The target is eukaryotic translation initiation factor 2 subunit beta from Mesangiospermae.

Target sequence: MTTPQVFRQGTKVVVFANFMEVCLEMHRQPEHVMTFLLAELRTIGSLDKQQRLVVKGRFATINFKVIFQRYMSEYFTCNVCNGTDTILSMEETQLRCEQCGSERFVAAI

Starting minibinder: QFGFSERVIRLIKRRLRRDIRNGDIIAANRFFNRINEQYALDEDVLEELFDFVDEVEEEEEEEEEEEE

Structure prediction before any mutation:
């Protein structure tokens, strides 16, 4: 799993430089991952023109890693077989595992 | 075009103030990011809006201290 690459830009923001790469590896919508991450950090943020996630505040790589692990546990990893071949249905707020066929409801953000 | 950008920034600030004062950071981010996707805000505008949020949060902290 790709480690978040985070650096400071100026004094008030950090940039999650490989945010889009991480989302693509999970096959998850960047907006969903971003909304969860920003809510966990309790701050605002947005994608810049280079598709990097710019976040208000001062955070270290470990902060993003911890929150990202929570995201994967809730919206990515099957809780029955621990498989990662999963599909998230935004309209039904369900996670379906393609490995074992289990389904579960997940929290709407 | 100049007037359009300022109206959009003013709208964003009004919505951010409301959502932050209500403690609804999710709503704030959803609106902010939908506008950024539509208008592709410059980095300078993003920094201005981040500074504005800091100001609103400082106002909220001061008001909470006064309610003791």
């Amino acid at each position: 799993m790709t480690t978040p690459q985070v650096f400071r830009q100026g004094t008030k923001v950090v940039v999650f430089a490989n945010f889009m790469e991480v989302c693509l590896e999970m096959h998850r919508q960047p907006e969903h991952v971003m909304t969860f991450l920003l809510a966990e950090l309790r701050t605002i943020g947005s994608l810049d023109k280079q598709q990097r996630l710019v976040v208000k505040g001062r955070f270290a790589t470990i902060n993003f890693k911890v929150i990202f692990q929570r995201y994967m546990s809730e919206y990515f990893t099957c809780n029955v077989c621990n498989g990662t071949d999963t599909i998230l249905s935004m309209e039904e707020t369900q996670l379906r595992c393609e490995q074992c066929g289990s389904e579960r409801f997940v929290a709407a953000i | 075009q100049f007037g359009f950008s300022e109206r959009v920034i003013r709208l964003i600030k009004r919505r951010l103030r409301r959502d932050i004062r209500n403690g609804d950071i999710i709503a704030a981010n959803r609106f902010f990011n939908r506008i950024n996707e539509q208008y592709a805000l410059d980095e300078d505008v993003l920094e201005e809006l981040f500074d504005f949020v800091d100001e609103v949060e400082e106002e909220e902290e001061e008001e909470e201290e006064e309610e003791e």

All structures and binding effects described here come from computational prediction, not from measurement.

With N to I at position 29 and N to L at position 33, both in helix 2, predicted binding appears about the same. The asparagines hydrogen-bond to the target's T43 and G45 backbone and to S46. Their replacements lose those bonds, with I29 resting against target L38, A39, T43 and I44, and L33 against M34 and L38. Hydrophobic packing may make up for the polar contacts. The starting design remains the parent.

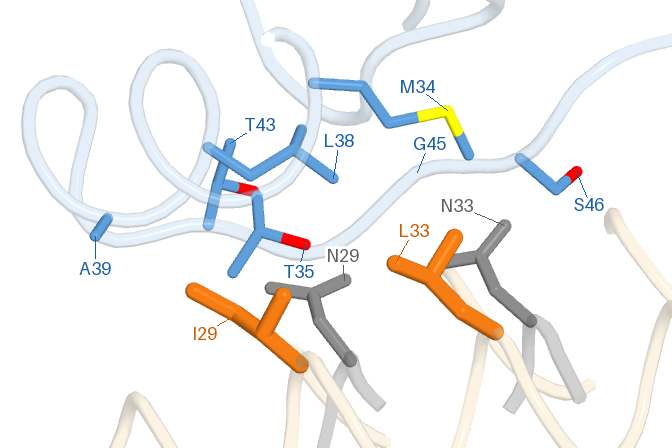
N to I at position 29 and N to L at position 33 near target M34, L38 and T43, with old side chains gray, new ones orange and target residues blue. Each close-up shows one of several predicted models, with close polar atoms joined by dashes; the text follows the consensus of the predictions, so the two can differ.

The design with L to R at loop position 41 and F to Q at position 50 in helix 3 is predicted to lower affinity sharply. Binder L41 only grazes target K49, but F50 covers target V13, I44, G45, V54 and K56. No reliable bound structure emerges. A polar amide on that largely nonpolar patch is a plausible cause, though neither mutation is isolated.

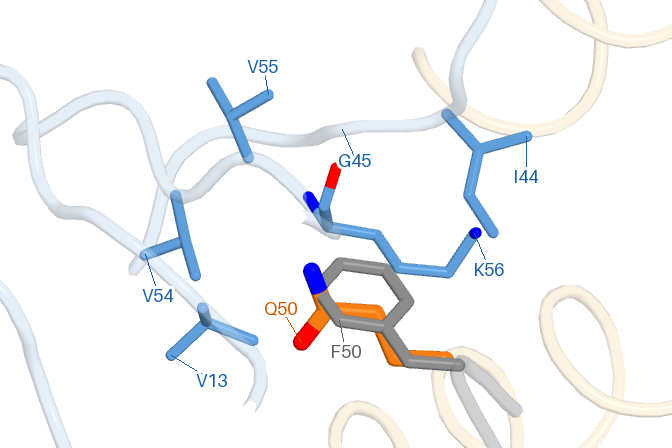
F to Q at position 50, overlaid on the parent's pose beside target V13, I44 and V54.

One would expect N to Q at position 29 plus E to Q at position 37 to bind far more weakly than the parent. Q29 still lies against target L38 and I44 but loses its backbone hydrogen bonds, and binder N33 loses its hold on target M34, G45 and S46. The extra methylene probably disturbs a closely spaced network. Removing the like-charge pairing of binder E37 with target E31 does not rescue the design.

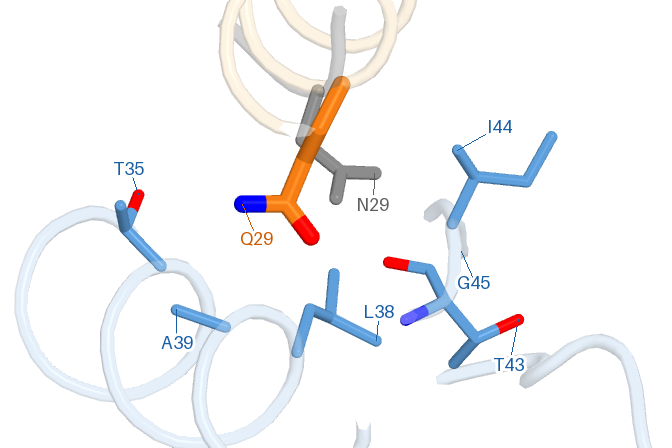
N to Q at position 29, with target L38, T43, I44 and G45.

With F to M at position 50 and D to L at position 54, modelled binding is diminished. M50 keeps most of the ring's contacts but loses target V13. Further along helix 3, L54 merely leans on target K56, where the aspartate forms salt bridges with K12 and K56. Binder D51 picks up a bridge to K56, apparently too little to compensate.

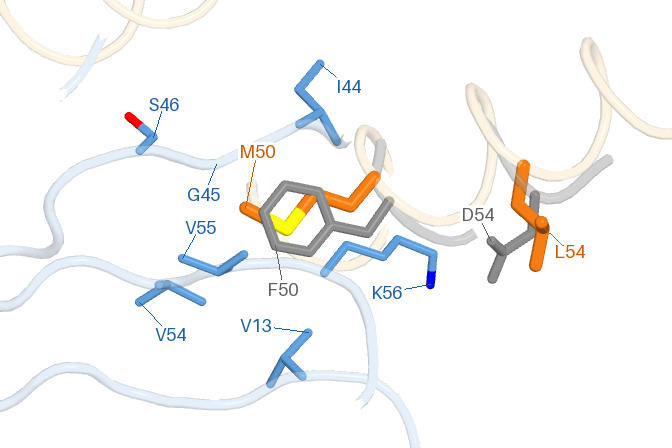
F to M at position 50 and D to L at position 54, near target V13, I44 and K56.

Combining R to I at position 30 with N to G at position 33 is predicted to lower affinity. Binder R30's hydrogen bond to the target I109 backbone goes, as do N33's contacts with target M34, G45 and S46. Neither replacement makes a lasting contact, and glycine may also loosen helix 2.

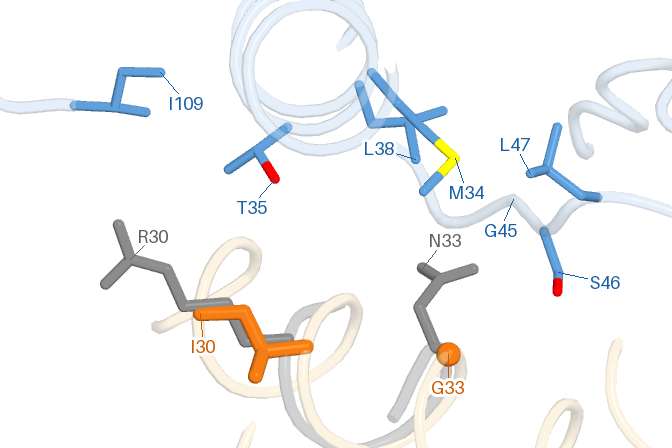
R to I at position 30 and N to G at position 33, with target M34, S46 and I109.

A design carrying E to R at position 37, L to F at position 41 and D to S at position 54 is expected to bind more tightly, and becomes the parent. R37 turns a repulsive pairing with target E31 into a salt bridge. S54 trades the bridges to target K12 and K56 for a hydrogen bond to K56, F41 only brushes target K49, and binder L16 gains contact with target I44. The charge reversal is an appealing explanation, but the credit cannot be divided.

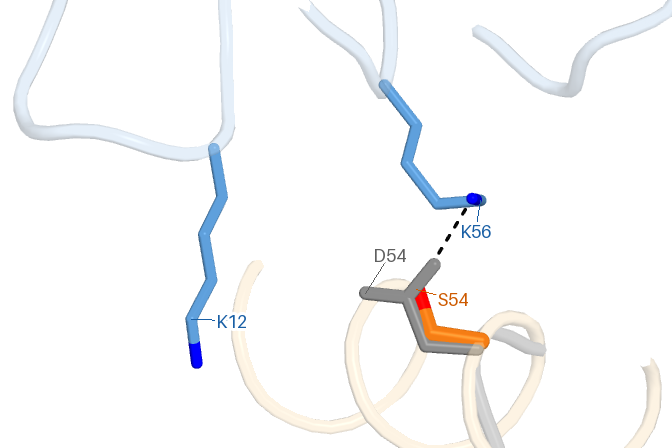
D to S at position 54, beside target K12 and K56.

With G to I at position 3 and A to G at position 40, predicted binding is enhanced, and both loop mutations are carried forward. Position 3 has no stable target contact before or after, and position 40 loses only a marginal touch on target K49. The contacts do not explain the gain.

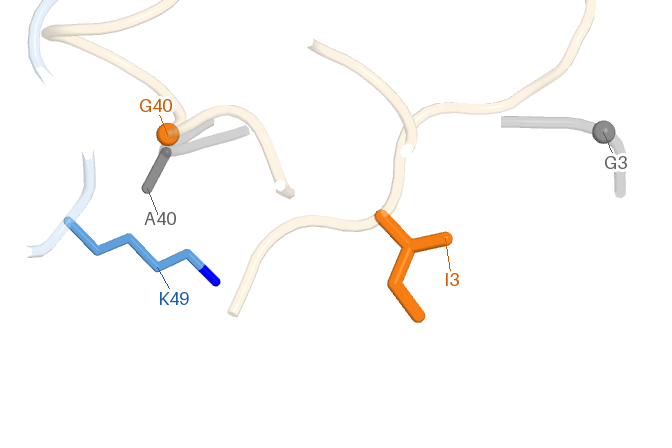
G to I at position 3 and A to G at position 40, with target K49.

The pairing of L to I at position 16 and D to F at position 42 is predicted to be strongly affinity-lowering. In parent and variant alike, position 16 in helix 1 hardly reaches target I44, and loop position 42 hardly reaches target K49. The interface offers no explanation, although a beta-branched helix residue or an aromatic in place of a loop aspartate could upset the binder's own fold.

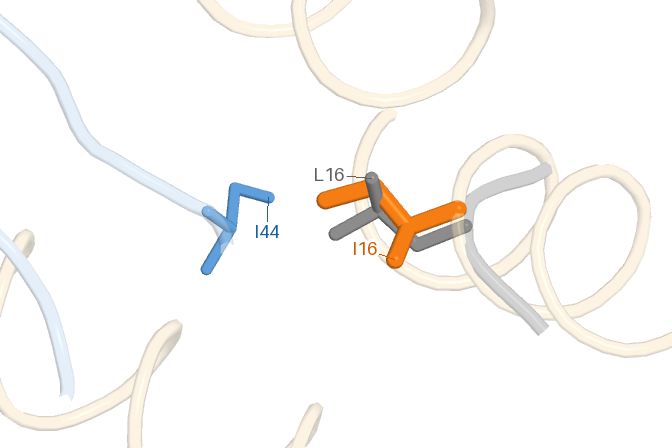
L to I at position 16, near target I44.

One would expect much weaker binding from R to M at position 37 together with D to F at position 42. M37 cannot form the salt bridge to target E31, F42 makes no steady contact, and binder F32 comes off target I44. Since this design shares F42 with the previous one, the loop mutation is a suspect alongside the lost bridge.

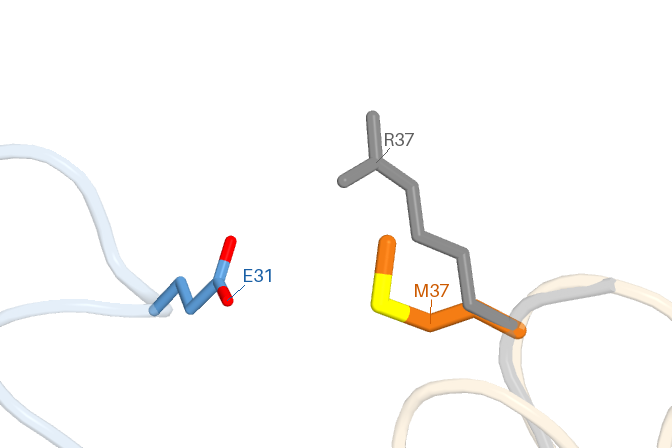
R to M at position 37, beside target E31.

With Q to F at position 1 and N to S at position 36, computed binding is reduced. The binder's first residue has no lasting target contact either way. N36, in helix 2, hydrogen-bonds to target S46 and the L47 backbone, and serine seems too short to do the same. Binder N33 also loses its bond to S46, suggesting that these asparagines support each other.

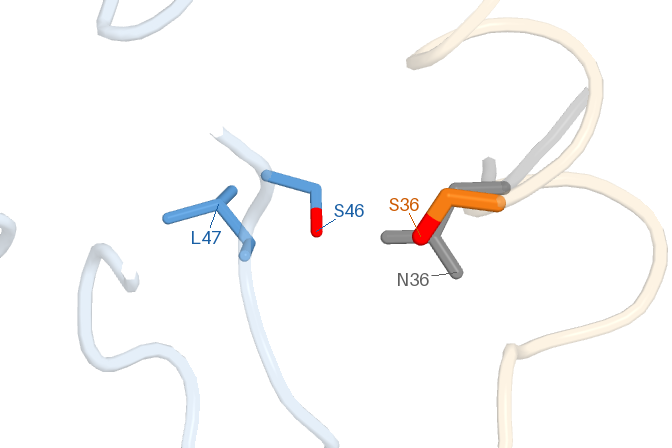
N to S at position 36, with target S46 and L47.

The design with N to I at position 33 and F to E at position 41 shows a large predicted drop in affinity. It cannot be placed on the target with confidence, so its contacts are unknown. Isoleucine cannot make N33's side-chain hydrogen bonds, but neither can the leucine tolerated in the first design. Beta branching, the absence of the accompanying I29, or the new loop charge could each matter.

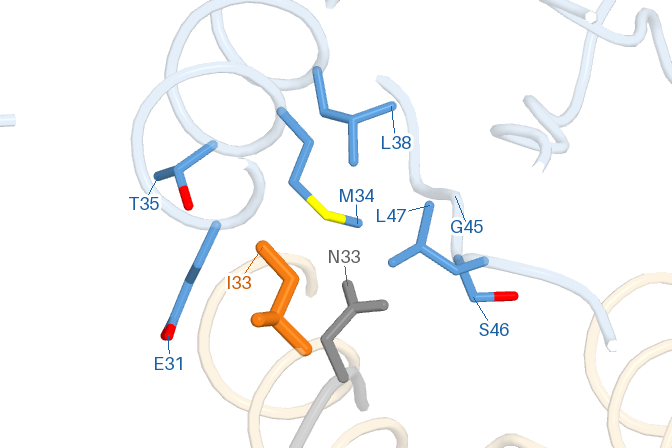
N to I at position 33, near target M34, G45 and S46.

Compared with the parent, N to Q at position 29 plus N to W at position 36 is expected to bind far more weakly. Q29 keeps a backbone bond to target G45 but loses T43. W36 sits against target S46 without the asparagine's hydrogen bonds, and binder N33 lets go of target G45 and S46. Both Q29 designs thus disrupt N33, although each carries another mutation.

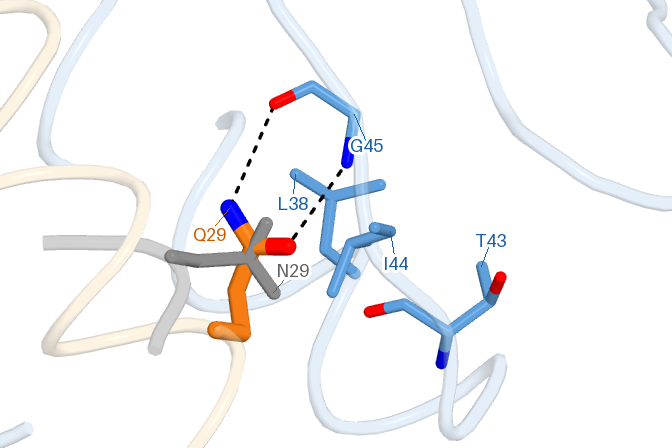
N to Q at position 29, beside target L38, T43, I44 and G45.

In the presence of D to E at position 51 and V to N at position 53, both in helix 3, modelled binding appears diminished. E51 keeps the charge yet loses the salt bridge to target K12, so side-chain length seems to matter. Polar N53 retains target K56 but gives up the valine's contact with I44. Binder E57 also loses its bridge to K56.

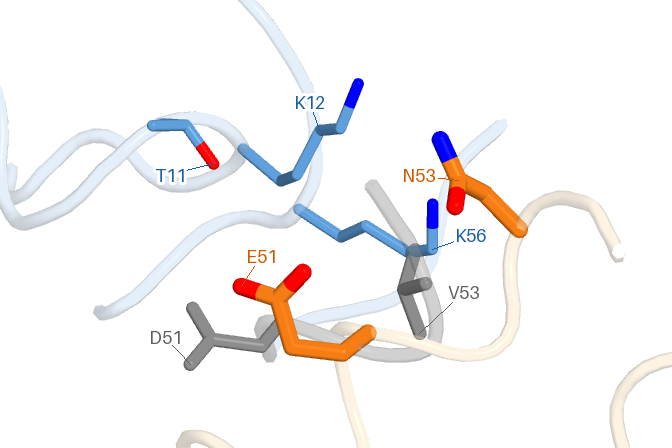
D to E at position 51 and V to N at position 53 near target K12 and K56, with the parent overlaid on the new pose.

Introducing N to E at position 29 and L to I at position 46 is predicted to cut affinity severely. There is no trustworthy pose to inspect. In the parent, N29 bonds to the target backbone, and a carboxylate cannot donate hydrogen bonds as an amide does. Reshaping binder L46, which rests on target V54 from helix 3, may contribute too.

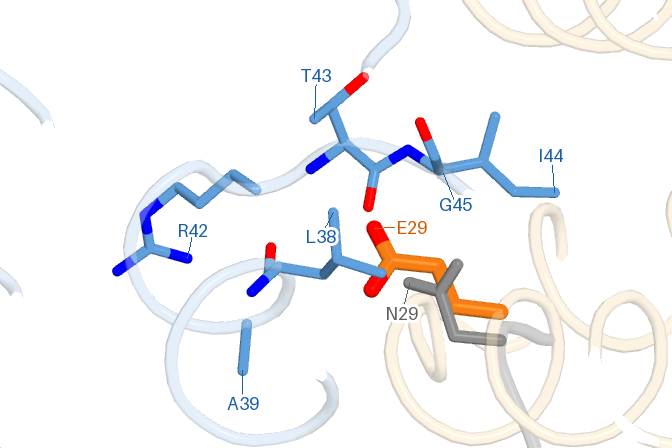
N to E at position 29, overlaid on the parent's pose near target T43, I44 and G45.

One would expect F to M at position 32 with R to E at position 37 to bind about as tightly as the parent, which is kept. M32 holds target I44 and G45 but loses S46, while binder I25 and L46 gain contacts with target I44 and S46, respectively. E37 again faces the like charge of target E31. Either the new packing compensates, or the R37 salt bridge matters less than it seems.

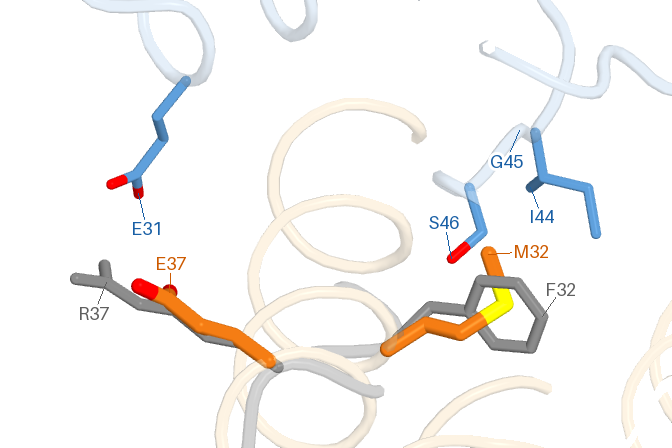
F to M at position 32 and R to E at position 37, with target E31, I44 and S46.

With F to I at position 50 and E to I at position 60, predicted binding improves, making this the new parent. I50 touches target V13 and K56 but no longer I44, G45 or V54, and position 60 has no steady contact either way. Binder I25 gains target R42, and binder L46 gains target D48. A compact hydrophobe may let the helices settle differently, but I60 could also contribute.

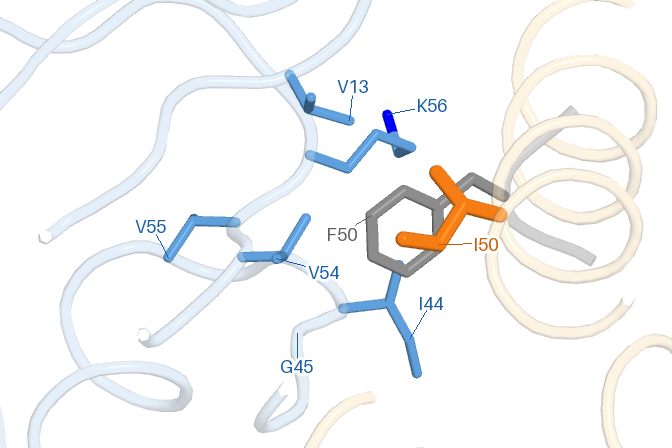
F to I at position 50, near target V13, I44, V54 and K56.

The design with D to N at position 51 and E to R at position 57 is predicted to lose a great deal of affinity. The salt bridges to target K12 and K56 disappear, and binder V53 slips off K56. R57 finds the backbone of target R42 instead, which seems a poor exchange for acids facing those lysines.

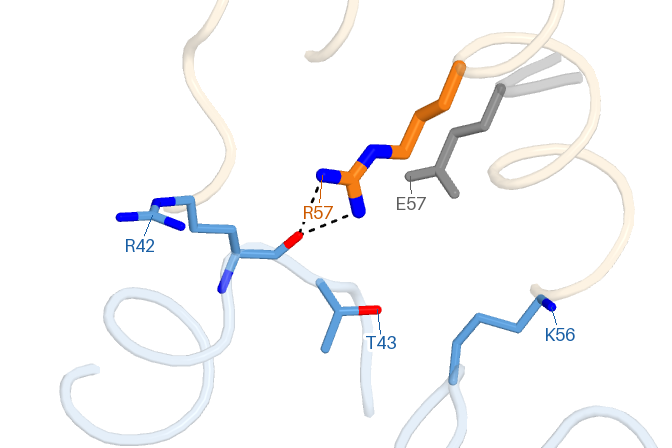
E to R at position 57, with target R42, T43 and K56.

The best design overall is therefore the parent carrying I3, R37, G40, F41, I50, S54 and I60. It is predicted to bind far better than the starting design, with a confidently modelled interface.

Final sequence: QFIFSERVIRLIKRRLRRDIRNGDIIAANRFFNRINRQYGFDEDVLEELIDFVSEVEEEIEEEEEEEE

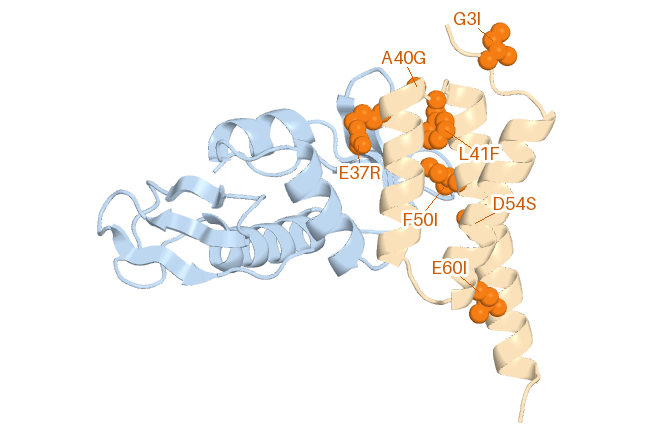
The whole final complex, with the target pale blue, the binder pale orange and side chains that differ from the start as orange spheres.

Against this target, the predictions favor short amides along binder helix 2, where N29, N33 and N36 hydrogen-bond to the target stretch from T43 to L47. The hydrophobic pair I29 and L33 is tolerated without gain. Nonpolar binder residues I25, I26, F32, L46, I50 and V53 supply the surrounding packing, with isoleucine at 50 appearing in a better design than phenylalanine, methionine or glutamine. On helix 3, the predictions favor acidic D51 and E57 opposite target K12 and K56, while the acid at 54 is dispensable. Binder R37 complements target E31 but does not appear essential.

Bearing in mind that every mutation comes with a partner, the predictions argue against glutamine or glutamate at binder position 29, glycine or isoleucine at 33, serine or tryptophan at 36, phenylalanine at 42, polar amides at 50 or 53, and removing the negative charges at 51 and 57.